# Editing a minibinder against Snapin

The starting design is a helical minibinder of 91 residues, modelled against the SNARE-associated protein Snapin from Caniformia. All structures and binding outcomes here come from computation, and none has been measured.

Target sequence: MAAAGSAAVSGAGTPVAGPAGRDLFAEGLLEFLRPAVQQLDSHVHAVRESQVELREQIDNLATELCRINEDQKVALDLDPYVKKLLNARRRVVLVNNILQNAQERLRRLNHSVAKETARRRAMLDSGVYPPGSPSK

Starting design: DVPKILEKLLDQAERAAKSGNPEAFVAAVSAVVSFIRSLRRNGHDLDEEDIDIIRRIVDLIVAQPVASDNDDDDVVDLVRDVLEKLLEIDQ

Here is the predicted structure of the unmutated complex.
């Protein structure tokens, strides 16, 4: 093989510094990162779902307080508290939007890590190593 | 016994908030909503003691930290930066 012929070149130079050596290190680091990204994505998803549920319960509570105000005619000063709840609801919605954006970024990152890991492993298993540029 | 039940619901919500478990807190708030709905279905008029406890429950809900998920964005950015450096080592 041409790669086997290059073994003599390896013996003359820095065998670990070549593209195969850096690619093997990169693969190891990718394998380390992949479960961490997956775990983080799972945590963000769980937090996001709880925030959706919290917004729903805040809406429900605000509705019930509004109906108490209407039913009892003279509210015992609940209007400011309904407004406080609706402001809290808005903050929960903003947090949920931030979490959704983070989750989308994590999904893209997780996909990229998985794709690159598979590509590098296939190259290492086959003994074919592509020229070292990652891409644009 | 309405105020006693409302105080118990407030205590449960306070413990859930302190635990840091968002699902427990949502469940505690859901229990408050369910109880208030039951009171309204039964035609129960809330007196000032009941309303004061409800105000305290609302203040608890409003005081919950808006968890800044800059921490989650920061972690995503860090992992992306490490990954980009890995892909650039072929240069």
């Amino acid at each position: 093989m041409a790669a086997a012929g290059s073994a003599a070149v390896s013996g003359a130079g820095t065998p670990v510094a070549g593209p195969a050596g850096r690619d093997l290190f990169a693969e190891g680091l990718l394998e380390f990162l992949r479960p961490a990204v997956q775990q983080l994505d799972s945590h963000v998803h769980a937090v996001r779902e709880s925030q959706v549920e919290l917004r729903e319960q805040i809406d429900n509570l605000a509705t019930e307080l509004c109906r108490i105000n209407e039913d009892q005619k003279v509210a015992l000063d609940l209007d400011p508290y309904v407004k406080k709840l609706l402001n809290a609801r808005r903050r929960v919605v903003l947090v949920n939007n931030i979490l959704q954006n983070a989750q989308e970024r994590l999904r893209r990152l997780n996909h990229s890590v998985a794709k690159e890991t598979a590509r590098r492993r296939a190259m290492l298993d086959s003994g074919v190593y592509p020229p070292g540029s990652p891409s644009k | 016994d309405v105020p006693k039940i409302l105080e118990k619901l407030l205590d449960q919500a306070e413990r859930a908030a302190k635990s840091g478990n968002p699902e427990a807190f949502v469940a505690a708030v859901s229990a408050v909503v369910s109880f208030i709905r039951s009171l309204r279905r039964n035609g129960h008029d809330l007196d000032e003691e009941d309303i004061d406890i409800i105000r305290r429950i609302v203040d608890l809900i409003v005081a919950q930290p808006v968890a800044s998920d800059n921490d989650d964005d920061d972690v995503v950015d860090l992992v992306r930066d490490v990954l980009e450096k890995l892909l650039e080592i072929d240069q």

The binder's second helix lies along target residues Glu53 to Asp71, and the following loop meets target Gln72. Its long third helix runs past target Tyr81, Leu85 and Val95, then on toward Leu40, Leu30 and Leu109.

Each mutant is compared with the working design, the best so far. Edited residues belong to the binder, and the partners they touch belong to the target.

## Valine 75 to leucine, isoleucine 89 to aspartate

Val75, in the third helix, rests on target Leu40, while Ile89, near that helix's end, has no steady partner. With these edits, the binder likely ranks alongside the working design, which stays. Leu75 meets the same Leu40 and Asp89 remains free, so the interface hardly changes.

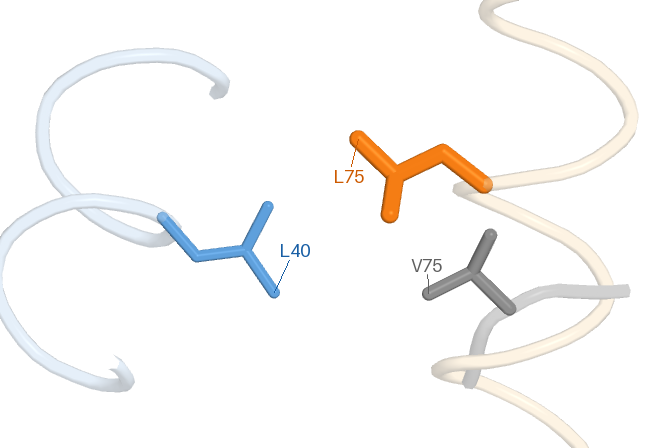
Valine 75 to leucine beside Leu40, with the old binder laid onto the new pose (old side chain gray, new orange, target blue). Each close-up shows one of several predicted models, with close polar atoms joined by dashes; the discussion ignores those that don't recur across predictions.

## Leucine 46 to phenylalanine, isoleucine 89 to aspartate

Loop residue Leu46 lies against target Ile68 and makes a backbone hydrogen bond to Gln72; Ile89 is free. These edits presumably leave binding on par with the working design, which stays. Phe46 keeps both interactions and leans on Gln72, suggesting room for a ring. Asp89 only grazes Arg22.

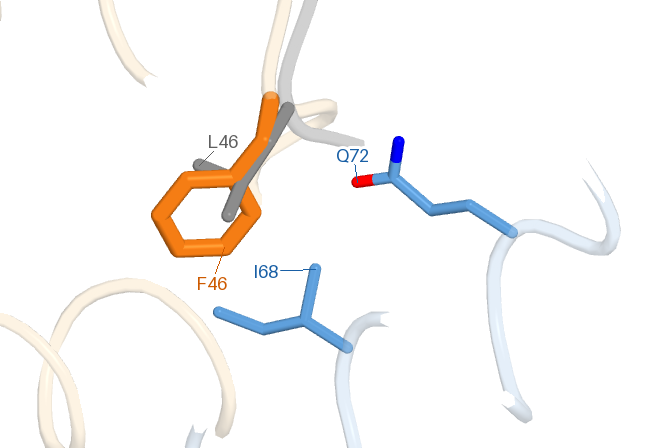
Leucine 46 to phenylalanine, with target Ile68 and Gln72.

## Aspartate 45 to glutamate, valine 58 to alanine, leucine 86 to methionine, glutamine 91 to glutamate

Asp45 touches target Gln72. In the third helix, Val58 covers Tyr81 and Leu85, and Leu86 covers Ala26, Leu29 and Leu30. Terminal Gln91 is free. The edits are predicted to weaken binding and are dropped. Glu45 and Ala58 keep their partners, while Met86 moves to Leu29 and Leu33. Alanine may fill its hydrophobic site less well, but no edit is isolated.

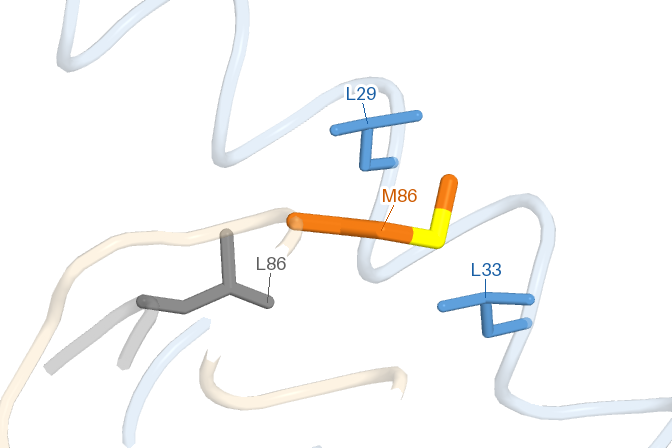
Leucine 86 to methionine near target Leu29 and Leu33, with the old binder laid onto the new pose.

## Glutamine 64 to tyrosine, isoleucine 89 to glutamine

Gln64, midway along the third helix, brushes target Arg91; Ile89 is free. The modelled interaction becomes neither stronger nor weaker, so the working design stays. Tyr64 reaches Leu54 and Gln89 finds no partner. An added contact need not bring a gain.

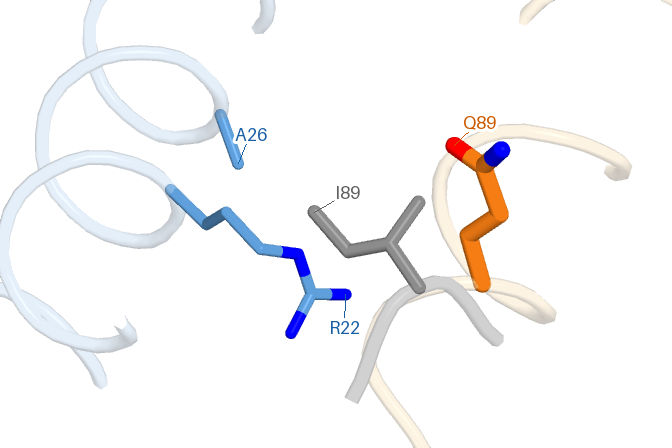
Isoleucine 89 to glutamine, with target Arg22 and Ala26.

## Leucine 46 to histidine, isoleucine 51 to leucine

Leu46 meets target Ile68 and Gln72, and Ile51, early in the third helix, sits against Leu76 and Leu78. The pair is predicted to be affinity-neutral and is not kept. Both replacements retain those partners, though binder Arg40 loses its salt bridge to Asp71. A backbone hydrogen bond needs no particular side chain, which may explain the tolerance at 46.

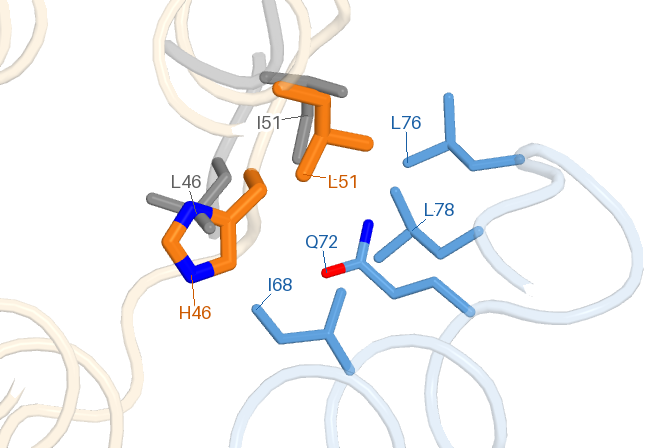
Leucine 46 to histidine and isoleucine 51 to leucine, with target Ile68, Gln72, Leu76 and Leu78.

## Aspartate 69 to valine, valine 79 to leucine, glutamate 88 to leucine, aspartate 90 to glutamate

All lie in the third helix: Asp69 grazes target Leu99, Val79 touches Leu109, and the others are free. The changes do not alter predicted affinity and are set aside. Val69 settles on Val95, Ile98 and Leu99, and Leu79 switches to Leu40. The contacts do not explain why this extra hydrophobic packing earns nothing.

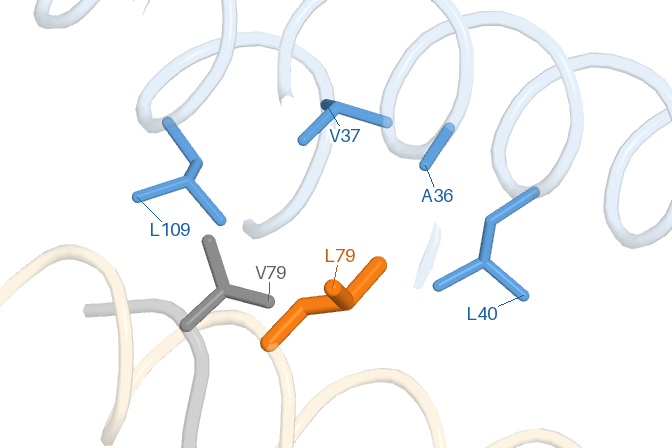
Valine 79 to leucine, with target Ala36, Val37, Leu40 and Leu109.

## Valine 32 to threonine, isoleucine 36 to glutamate, aspartate 59 to glutamate, leucine 87 to glutamate

In the second helix, Val32 skims target Leu61 and Ile36 lies against Glu64. In the third, Asp59 pairs with Lys84 and Leu87 touches Glu116. This mutant likely ranks far below the working design as a binder and is dropped. It has no reliable pose. Placing glutamates beside target glutamates plausibly causes repulsion.

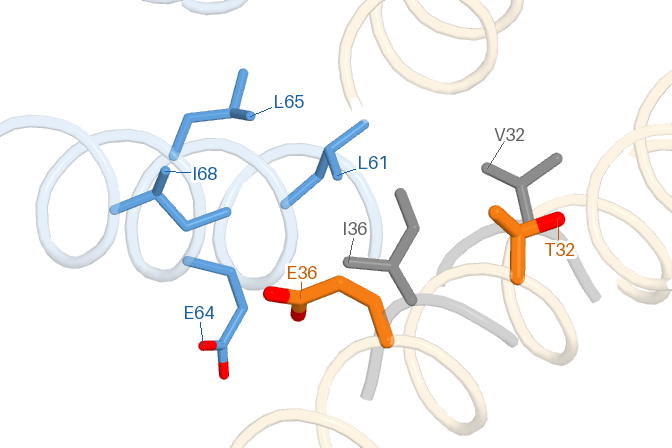
Isoleucine 36 to glutamate and valine 32 to threonine, with target Leu61, Glu64, Leu65 and Ile68.

## Proline 65 to valine, valine 75 to leucine

Pro65, within the third helix, has no steady partner, and Val75 rests on target Leu40. Together the edits presumably make the binder superior in binding, and this mutant becomes the working design.

The pose shifts. Val65 meets Ala88, Arg91 and Val92, while Leu75 nestles among His43, Val44, Val47 and Leu99. Binder Asp69 gains a salt bridge to Arg91, and binder Asp72 a hydrogen bond to Gln51. Proline lacks the backbone hydrogen a helix uses, so replacing it may let this helix seat better. Leu75 brought no gain alongside Asp89, but Val65 is never tested alone.

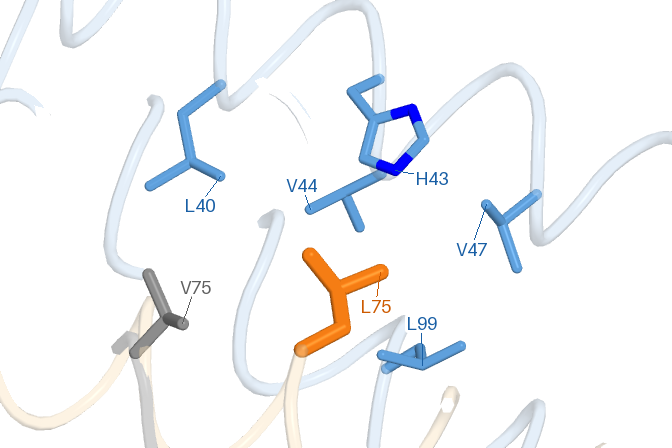
Valine 75 to leucine among target Leu40, His43, Val44, Val47 and Leu99, with the old binder laid onto the new pose.

## Arginine 37 to asparagine, isoleucine 89 to methionine

Arg37, in the second helix, bonds to target Asn60 and Glu64. Ile89 now covers Ala26, Leu29 and Leu30. The edits have no predicted effect on binding and are not kept. Asn37 hydrogen-bonds to Glu64, perhaps standing in for the salt bridge, and Met89 retains Leu29.

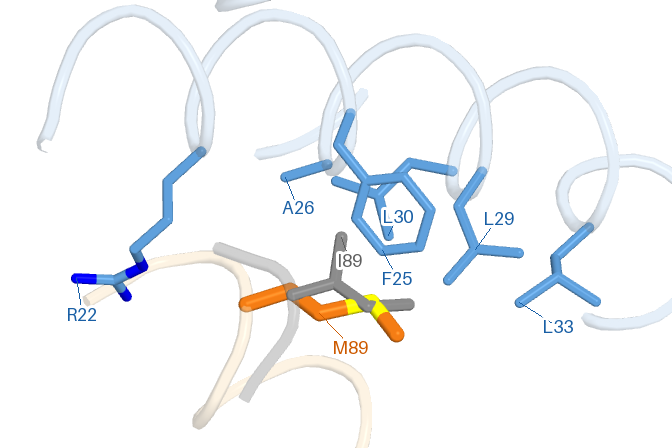
Isoleucine 89 to methionine, with target Arg22, Phe25, Ala26, Leu29, Leu30 and Leu33.

## Arginine 40 to glutamine, histidine 44 to glutamate, leucine 46 to tyrosine, valine 79 to lysine

Arg40, in the second helix, forms salt bridges with target Glu64 and Asp71. His44 brushes Gln72, Leu46 meets Ile68 and Gln72, and Val79 sits against Leu40, Ala102 and Leu106. The modelled interaction becomes weaker, and the edits are dropped. Gln40 loses the salt bridges, the backbone bond to Gln72 passes from position 46 to Glu44, and Lys79 lies against Leu40 and Val44. Lost charge pairing and a charge on a hydrophobic surface could both contribute.

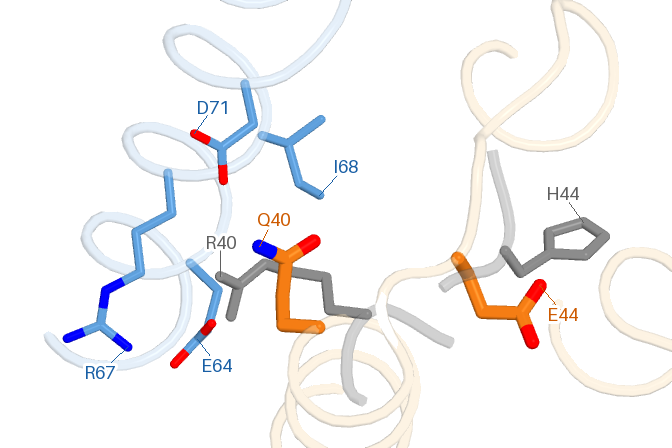
Arginine 40 to glutamine and histidine 44 to glutamate, with target Glu64, Arg67, Ile68 and Asp71.

## Aspartate 72 to glycine, leucine 75 to phenylalanine

Asp72, in the third helix, bonds to target Gln51 and touches Val95. Leu75 sits among His43, Val44, Val47 and Leu99. The pair is computed to be affinity-reducing and is discarded. Gly72 loses both partners, and Phe75 keeps only Val44 and Leu99. Glycine may loosen the helix, and the ring may fit less well than leucine.

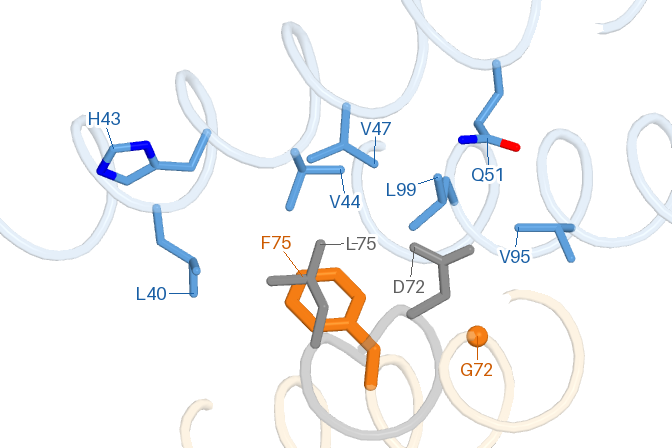
Leucine 75 to phenylalanine and aspartate 72 to glycine, with target His43, Val44, Val47, Gln51, Val95 and Leu99.

## Glycine 20 to asparagine, isoleucine 36 to phenylalanine, arginine 40 to histidine, lysine 85 to phenylalanine

Gly20, in a loop, and Lys85, in the third helix, are free. Ile36 touches target Glu64, and Arg40 pairs with Glu64 and Asp71. The changes sharply decrease predicted affinity and are dropped. No dependable pose emerges, so crowding at 36 and lost charge at 40 are only guesses.

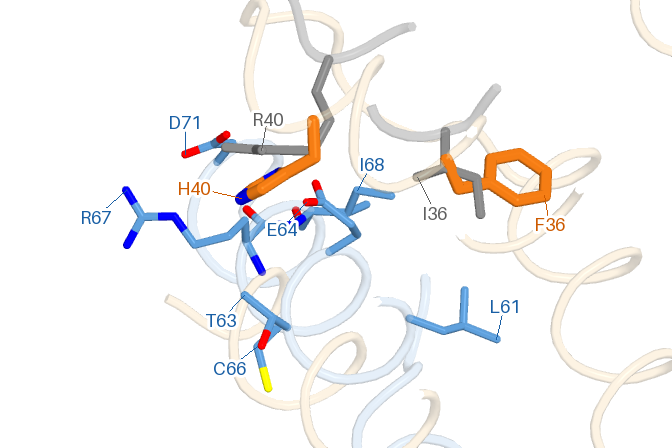
Arginine 40 to histidine and isoleucine 36 to phenylalanine near target Glu64, Arg67, Ile68 and Asp71, with the mutant laid onto the earlier pose.

## Aspartate 45 to histidine, arginine 55 to proline

Asp45 touches target Gln72. Arg55, in the third helix, lies on Tyr81 and bonds to the backbone of Asp77. This mutant likely binds about as well as the working design, which stays. His45 grazes Gln72 and Lys73, and Pro55 contacts Leu76 and Tyr81. The arginine's hydrogen bond appears dispensable.

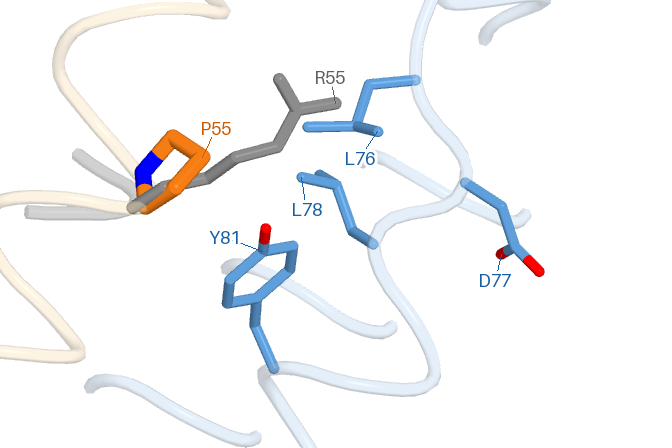
Arginine 55 to proline, with target Leu76, Asp77, Leu78 and Tyr81.

## Isoleucine 54 to methionine, arginine 55 to leucine, glutamine 64 to methionine, valine 79 to threonine

Ile54, in the third helix, touches target Leu65, Arg55 meets Asp77 and Tyr81, and Gln64 is free. Val79 sits against Leu40, Ala102 and Leu106. The edits presumably make binding far inferior and are discarded. The pose moves, leaving every new residue without a steady partner. Polar threonine may suit its hydrophobic site poorly, though the contacts single out no cause.

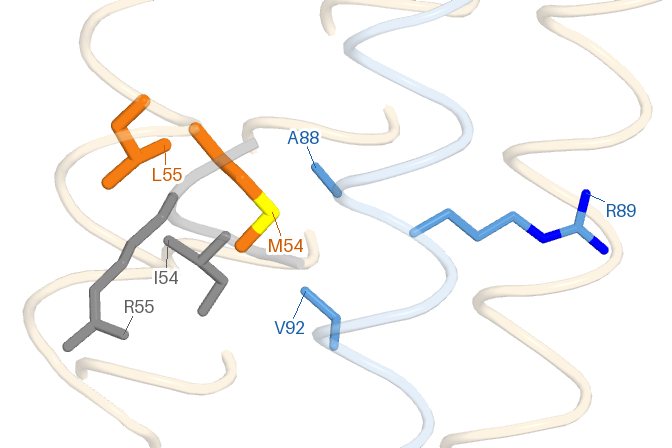
Arginine 55 to leucine and isoleucine 54 to methionine near target Ala88, Arg89 and Val92, with the old binder laid onto the new pose.

## Valine 32 to alanine, histidine 44 to arginine, aspartate 45 to serine, valine 76 to isoleucine

Val32 skims target Leu61, His44 and Asp45 lie by Gln72, and Val76, in the third helix, rests on Ile98 and Leu99. The edits are predicted to improve binding, and all pass into the working design.

Ala32 is free, Arg44 and Ser45 only brush Gln72, and Ile76 keeps its partners. Farther along, binder Leu86 gains Val37, and binder Asp90 gains Leu30 and Leu109. The larger isoleucine may fill its site better and help seat the helix end, but its share is not isolated.

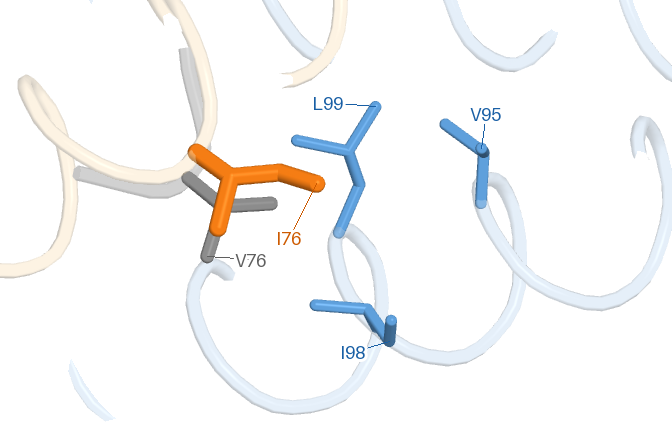
Valine 76 to isoleucine, with target Val95, Ile98 and Leu99.

## Isoleucine 54 to glutamine, valine 79 to isoleucine, leucine 83 to phenylalanine, isoleucine 89 to alanine

Ile54 now only grazes target Leu65. Val79 meets Leu40 and Ala102, Leu83 meets Arg105 and Leu106, and Ile89 covers Ala26, Leu29 and Leu30. The predicted interaction becomes weaker, so the working design stays. Gln54 remains marginal, Ile79 adds Leu106, Phe83 trades Leu106 for Leu109, and Ala89 loses all contact. Binder Val82, Leu86 and Leu87 also lose partners, suggesting a looser helix end.

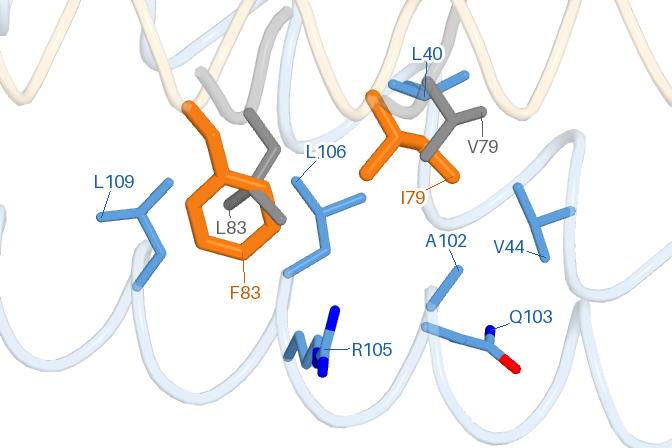
Valine 79 to isoleucine and leucine 83 to phenylalanine, with target Leu40, Ala102, Arg105, Leu106 and Leu109.

## Leucine 46 to phenylalanine, leucine 75 to valine, isoleucine 76 to valine, aspartate 90 to serine

Leu46 meets target Ile68 and Gln72. Leu75 and Ile76 share Leu99 in a hydrophobic patch, and Asp90 forms a salt bridge with Arg22. The set is computed to be strongly affinity-reducing and is dropped. Phe46 keeps its partners, but Val75 barely reaches the target, Val76 retains only Ile98, and Ser90 is free. Underfilling the patch and losing the salt bridge are plausible causes.

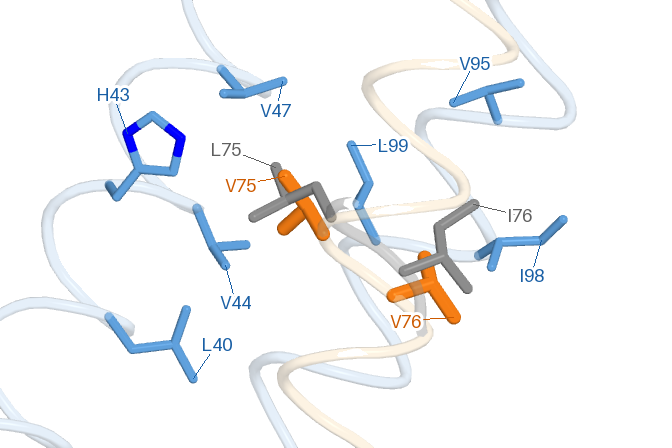
Leucine 75 to valine and isoleucine 76 to valine, with target His43, Val44, Val47, Ile98 and Leu99.

## Serine 30 to leucine, valine 33 to threonine, valine 66 to histidine, arginine 80 to phenylalanine

In the second helix, Ser30 touches target Gln57, and Val33 touches Asn60 and Leu61. In the third, Val66 grazes Arg91 and Arg80 grazes Ile98. The changes greatly decrease predicted affinity and are discarded. Leu30 and Thr33 keep their partners, His66 meets Arg91, and Phe80 covers Ala102, Arg105 and Leu106. However, the pose shifts and binder Leu75 loses His43, so the added bulk may disturb the overall fit.

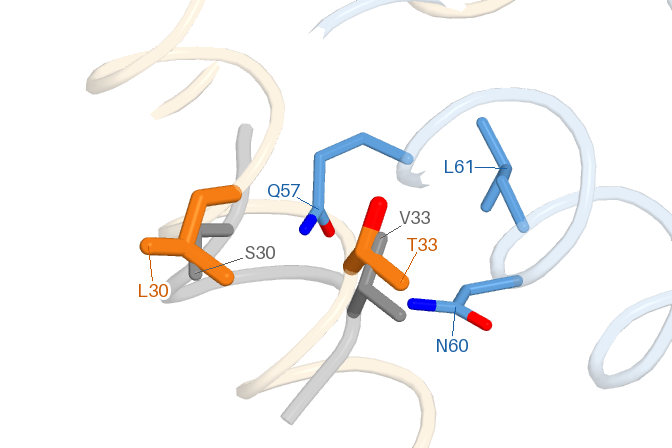
Valine 33 to threonine and serine 30 to leucine, with target Gln57, Asn60 and Leu61.

## Proline 22 to lysine, leucine 46 to valine, arginine 55 to leucine, leucine 78 to isoleucine

Pro22, early in the second helix, brushes target Ser50. Leu46 meets Ile68 and Gln72, Arg55 lies on Tyr81, and Leu78 rests on Leu40. This mutant likely ranks below the working design as a binder and is dropped. Lys22 is free, Leu55 adds target Leu78, and Ile78 keeps Leu40. Val46 barely reaches Ile68 and loses the bond to Gln72, so it may be too short.

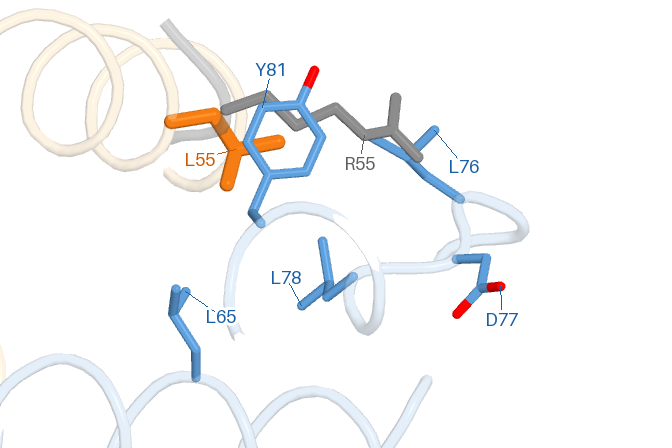
Arginine 55 to leucine, with target Leu65, Leu76, Asp77, Leu78 and Tyr81.

## The final design

The best design overall carries Ala32, Arg44, Ser45, Val65, Leu75 and Ile76. It is predicted to bind better than the start, with a confidently modelled interface.

Final design: DVPKILEKLLDQAERAAKSGNPEAFVAAVSAAVSFIRSLRRNGRSLDEEDIDIIRRIVDLIVAQVVASDNDDDDLIDLVRDVLEKLLEIDQ

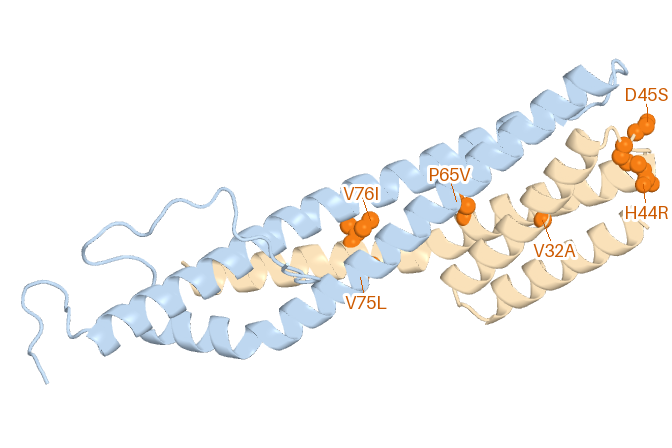
The final complex, with the target pale blue, the binder pale orange and side chains that differ from the start as orange spheres.

## What Snapin wants from a binder

The predictions favor a long third helix with a well-fitted aliphatic face. Binder Val65 meets target Ala88, Arg91 and Val92, while binder Leu75 and Ile76 fill the patch formed by Val44, Val47, Ile98 and Leu99. Binder Val79, Leu83, Leu86 and Ile89 continue that face toward target Leu40, Leu106 and Leu30, and binder Val58 covers Tyr81 and Leu85.

The favored design also pairs charges: binder Arg40 with target Glu64, Asp59 with Lys84, Asp69 with Arg91, and Asp90 with Arg22. Binder positions 37, 45 and 55 appear more forgiving, and 46 can accept leucine or a ring.

The predictions argue against proline at binder position 65, valine or phenylalanine at 75, glycine at 72, polar residues at 79, acid or bulk at 36, and losing the arginine at 40. Each of these preferences comes from combined edits, so it remains an inference.